Designing a minibinder against a bacterial phytanoyl-CoA dioxygenase family protein

The target is a bacterial protein of the phytanoyl-CoA dioxygenase family. The site joins its N-terminal helix and the following strand to helices and loops further along the chain, mixing hydrophobic side chains with charged ones.

Target sequence: MLTEQQYLHFQTFGFVALRQVFTPDEFKRLDAEFNSALEAAYRHAPYDGTTRHWVPMMGPSTPVFASLLEDARICEVAEQLYGEDTLGIITDANRYVGDTRWHPDTGSIHQFGVKFAFYLEAVGPETGALRIIPGSHKQPFHDKLKQAMPELNMNIQDVPAYICTSEPGDVFAFDLRCFHASYGGSDDRRMCTCVYYNNPKTPAQEEITRKQAKNSAKTPTSFNRPDDPIYDPHWLANPEGSAKRQRWLDRMRELGYFEAA

The starting binder has 83 residues and meets the site through its second and third helices: MDEEFSELFKKVKEALEELLAAKDLKERIKLYKEKRELFSEAELMYLIGQQAGKLTPSSEEFREVMRPFFRKYFKSLEDESEE

All structures and binding outcomes here come from computational prediction, with nothing measured. Each step mutates the baseline, meaning the best binder so far.

Step 1 makes Q50R in helix 2 and R67N in helix 3. Binder Q50 rests against target M154, while R67 forms a salt bridge with target D158. Predicted binding is improved, and both mutations are kept. R50 retains the M154 contact and takes up a bridge to D158, while N67 hydrogen-bonds to the backbone of target A161. Elsewhere, binder K26 pairs with target E4. The benefit may come from adding polar contacts while still satisfying the aspartate's charge.

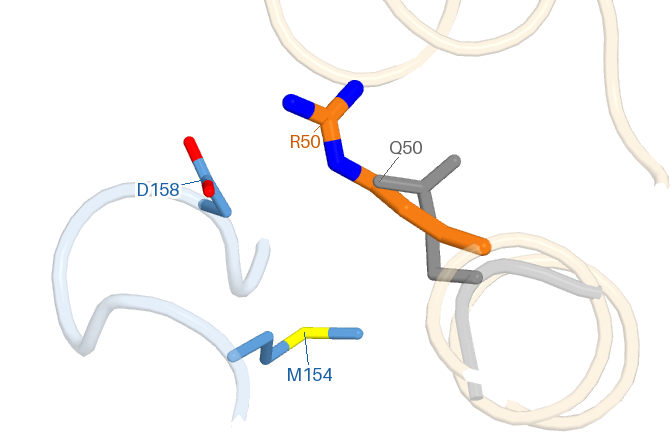
Q50R beside target M154 and D158, with the old side chain gray, the new one orange and target residues blue. In every panel, a dashed line is a polar contact in that particular model; a bond that most other predictions lack is treated as absent in the text.

Step 2 combines R63I, Y73R and L77H in helix 3. On the target, the original residues meet D158 (through a salt bridge), F13, and Q5 with H9, respectively. Computed binding goes down sharply, so the baseline stands. The variant has no reliable placement to inspect, but polar replacements at 73 and 77 may spoil packing against the target's first helix.

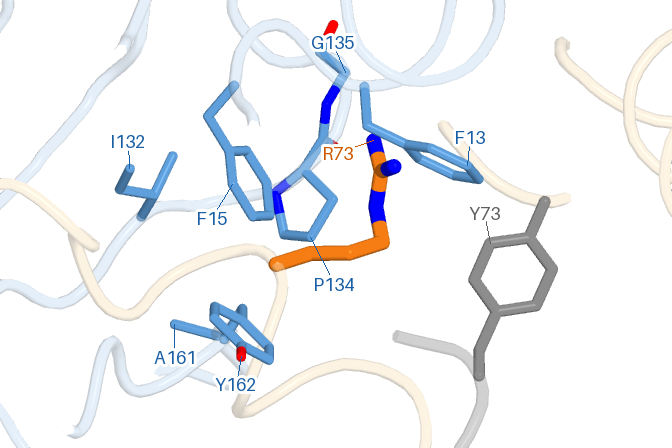
Y73R, overlaid on the earlier pose, near target F13, F15 and P134.

Step 3 makes E43I and F70Y. In helix 2, E43 touches target F141 and P160, and in helix 3, F70 touches target P134, A161 and Y162. Predicted affinity increases greatly, giving a new baseline. I43 sits against F141, and Y70 adds P160 to the old ring's contacts. Removing a charge from hydrophobic surroundings plausibly helps, though either mutation could be responsible.

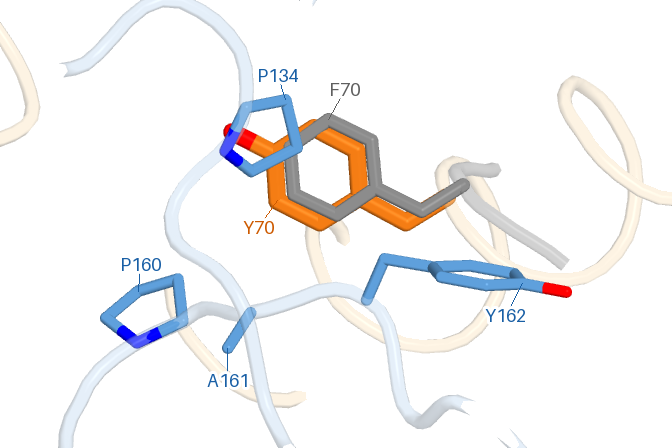
F70Y among target P134, P160, A161 and Y162.

Step 4 removes two hydroxyls with Y32F and Y70F. Y32, in helix 2, lies on target T12 and F13, and Y70 on the loop residues just described. The variant is predicted to bind worse, and both tyrosines stay. The phenylalanines keep the same partners, so the contacts do not explain the loss or show which hydroxyl matters.

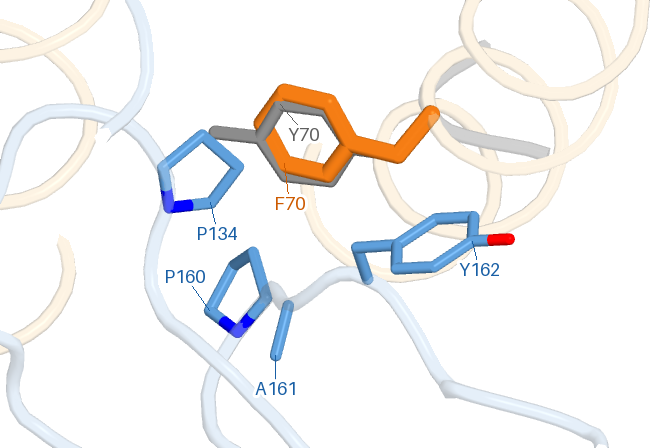
Y70F among target P134, P160, A161 and Y162.

Step 5 tries L44Q, L47F and Y73E. In helix 2, L44 nestles against target F141, K144 and L145, and L47 against target M154 and V159. Binder Y73 touches target F13. Predicted binding is greatly reduced, and the mutations are dropped. No dependable complex emerges. Polar groups on hydrophobic surfaces, or a ring crowding a leucine's space, could be the cause.

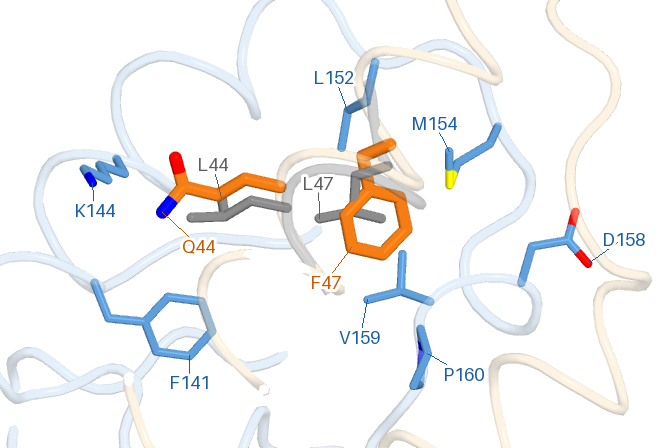
L47F and L44Q, overlaid on the earlier pose, near target F141, K144, M154 and V159.

Step 6 makes R63L alone. Binder R63 forms a salt bridge with target D158 and a hydrogen bond to the backbone of target Q157. Computed binding goes up, and leucine joins the baseline. L63 lies against target D158 and P160. Since binder R50 already pairs with D158, nonpolar packing here is probably worth more than another salt bridge.

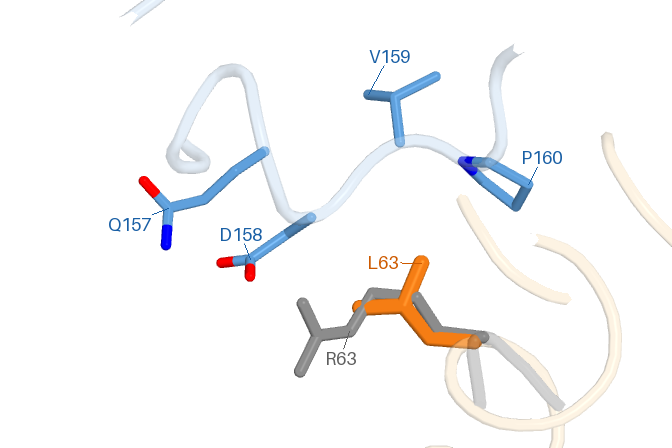
R63L beside target Q157, D158, V159 and P160.

Step 7 changes helix 2 with L25Q, L47F and R50M. L25 touches target Q5, L47 meets target L152, M154 and V159, and R50 reaches target M154 and D158. The variant comes out far behind in the prediction and is set aside. Its placement is too uncertain to give contacts. L47F is again a suspect, but methionine at 50 also removes the remaining charged partner of D158.

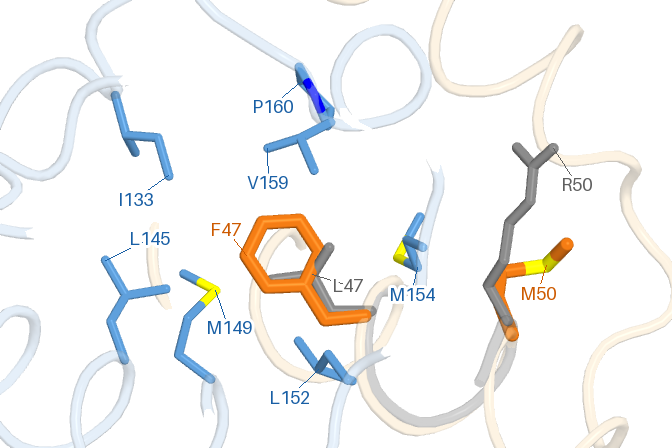
L47F and R50M near target L152, M154, V159 and P160.

Step 8 pairs L44Q with L63I. The first leucine covers target F141, K144 and L145, and the second covers target D158 and P160. Predicted affinity decreases steeply, so both leucines remain. There is no trustworthy bound structure. Glutamine may be too polar at 44, or beta-branched isoleucine the wrong shape at 63. Each appeared in an earlier large loss, but never alone.

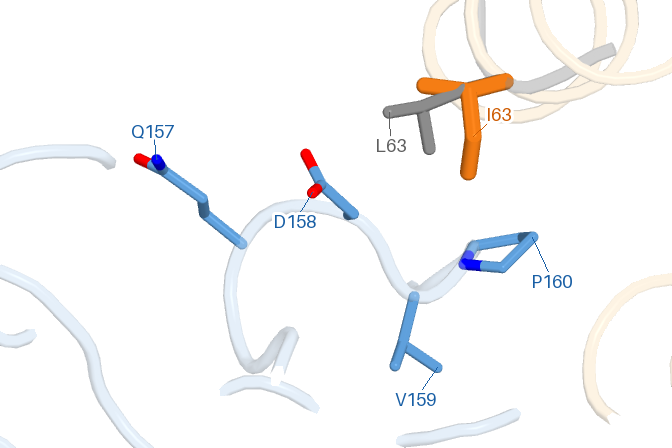
L63I beside target Q157, D158, V159 and P160.

Step 9 makes E78N in helix 3, where the glutamate forms a salt bridge with target R19. Predicted binding is essentially unchanged, and the baseline keeps E78. N78 only grazes target H9, V16, A17 and Y162. The bridge seems to contribute little, as is common when water competes for the charges.

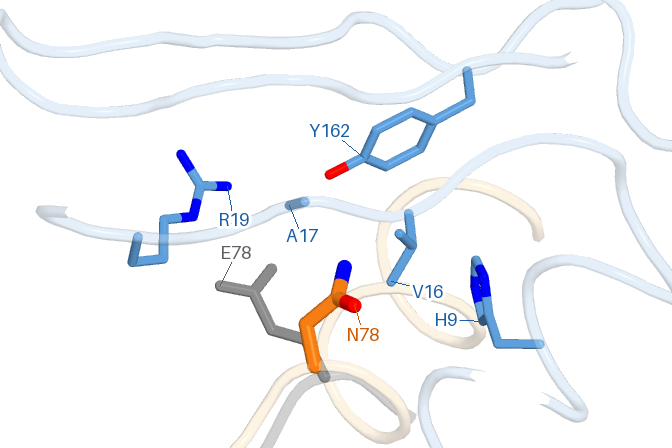
E78N near target H9, A17, R19 and Y162.

Step 10 makes L63W and Y70V. L63 touches target D158 and P160, while Y70 spans target P134, P160, A161 and Y162. The pair is predicted to bind much worse and is discarded. With no convincing placement, the cause is uncertain. Tryptophan may be too bulky, and valine too short to replace a ring.

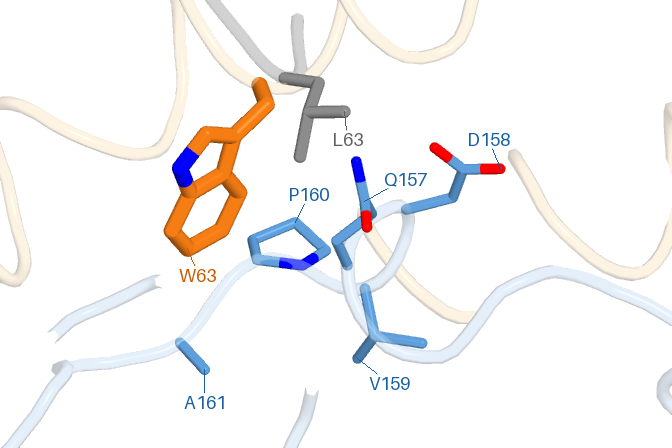
L63W, overlaid on the earlier pose, beside target Q157 through A161.

Step 11 introduces Y70E and Y73E, replacing the rings that lie on the target's P134 and P160 loops and on its F13. Computed binding goes down a long way, and the baseline holds. The binder shifts position, with E70 touching only target Y162 and E73 finding no lasting partner. Carboxylates are probably poor substitutes for rings on this largely nonpolar surface.

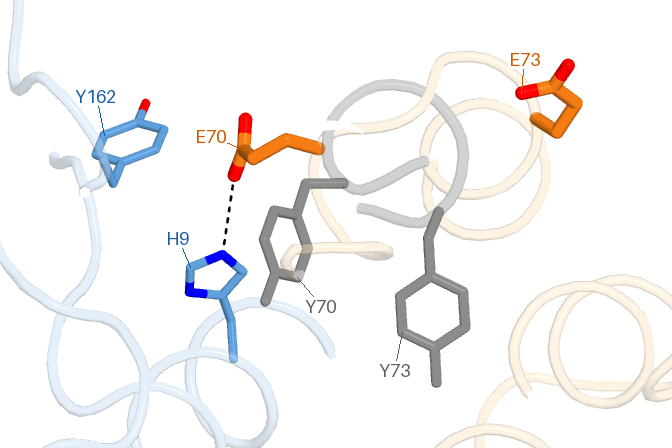
Y70E and Y73E near target H9 and Y162, with the old binder overlaid on the new pose.

Step 12 combines N67S, F74G and S81T in helix 3. N67 bonds to the backbone of target A161, F74 fits among target H9, F13, F15, P134 and Y162, and S81 brushes target T3, Q5 and Q6. Predicted binding is reduced, so none is kept. S67 loses the hydrogen bond, G74 makes only faint contact, and T81 has no stable partner. Losing the large ring is a likely cause, though it is not isolated.

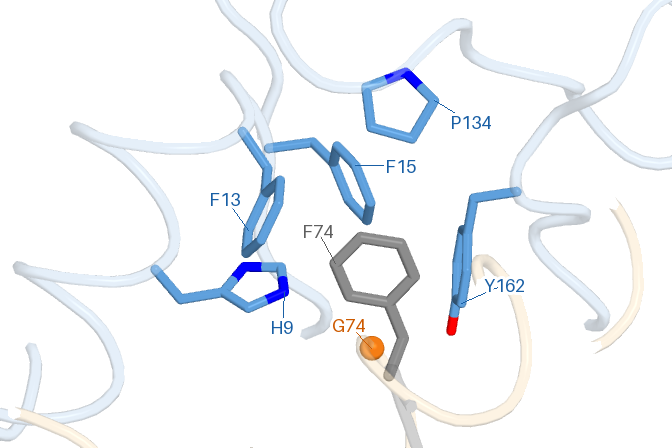
F74G among target H9, F13, F15, P134 and Y162.

Step 13 combines P68S, F74Y and S81I in the same helix. P68 has no regular target contact, F74 occupies the aromatic patch just described, and S81 skims the target's N-terminus. This variant comes out ahead in the prediction and becomes the baseline. Y74 touches target H9, F15, A17 and Y162 and hydrogen-bonds to the A17 backbone. I81 settles against target Q6, while S68 stays unengaged. The new bond, the added packing or the removal of a proline from the helix could each contribute.

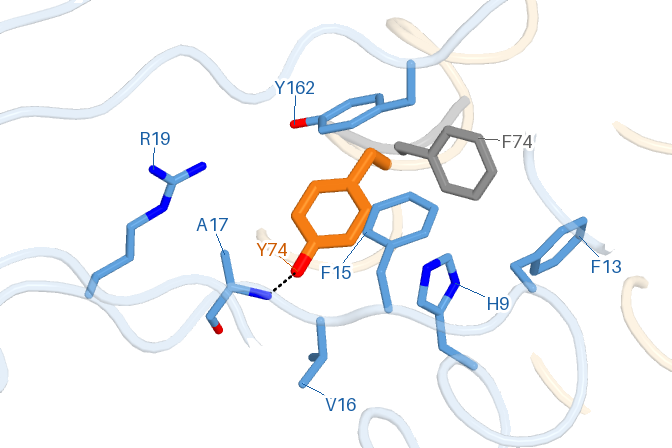
F74Y near target H9, F15, A17 and Y162.

Step 14 alters charges in helix 2 with K33E and Q51K. K33 scarcely reaches target T12, and Q51 touches target E151 and L152, bonding to the E151 backbone. Predicted affinity stays about level, and neither is adopted. E33 gains a hydrogen bond to T12, and K51 keeps the glutamine's contacts. Binder R36 also bonds to the T12 backbone but sits near target K138, so repulsion may offset the gains.

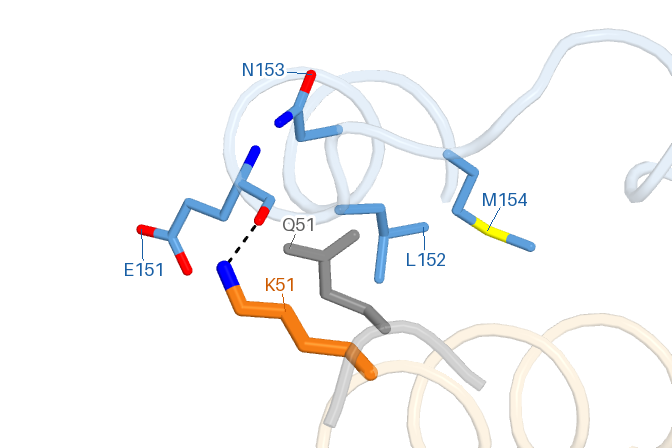
Q51K beside target E151, L152, N153 and M154.

Step 15 makes V65T and R71E in helix 3. V65 has no consistent target contact, and R71 lightly brushes target Y162. Computed binding hardly moves, leaving the baseline in place. T65 remains unengaged and E71 grazes target Y162 and I163, suggesting that both positions are peripheral.

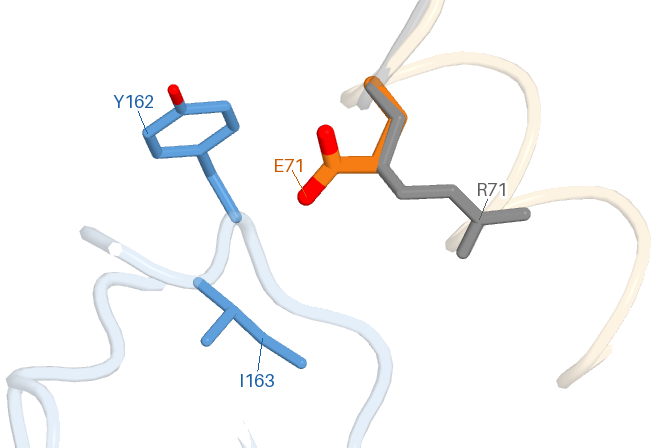
R71E near target Y162 and I163.

The best design overall comes from step 13 and is predicted to bind far better than the start. It carries E43I, Q50R, R63L, N at 67 from R67N, P68S, F70Y, F74Y and S81I.

Final sequence: MDEEFSELFKKVKEALEELLAAKDLKERIKLYKEKRELFSEAILMYLIGRQAGKLTPSSEEFLEVMNSFYRKYYKSLEDEIEE

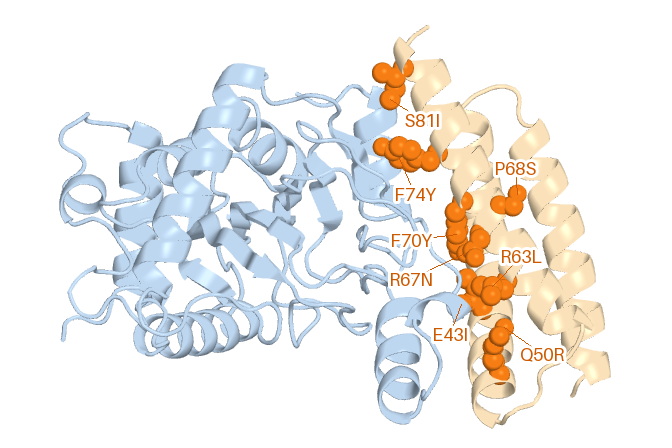
The final complex, with the target pale blue, the binder pale orange and side chains that differ from the start as orange spheres.

The predictions favor a largely hydrophobic binder face with a few well-placed polar contacts. On helix 2, that means aliphatic residues at 43, 44 and 47 against target F141, L145, M154 and V159, with arginine at 50 for target D158. Helix 3 does best with leucine at 63 beside target P160, the only gain traced to a single mutation. Tyrosines at binder 32, 70, 73 and 74 cover the surface around target F13, P134 and Y162, while binder N67 and Y74 hydrogen-bond to the target backbone. Binder positions 33, 51, 65, 71 and 78 tolerate the changes tried.

The predictions disfavor variants that put glutamine at 44, charge at 70 or 73, phenylalanine at 47, isoleucine or tryptophan at 63, or small residues at 70 or 74. Those mutations all came in combinations, so the broader preference is the firmer lesson: keep the nonpolar patches covered with side chains of matching size and shape.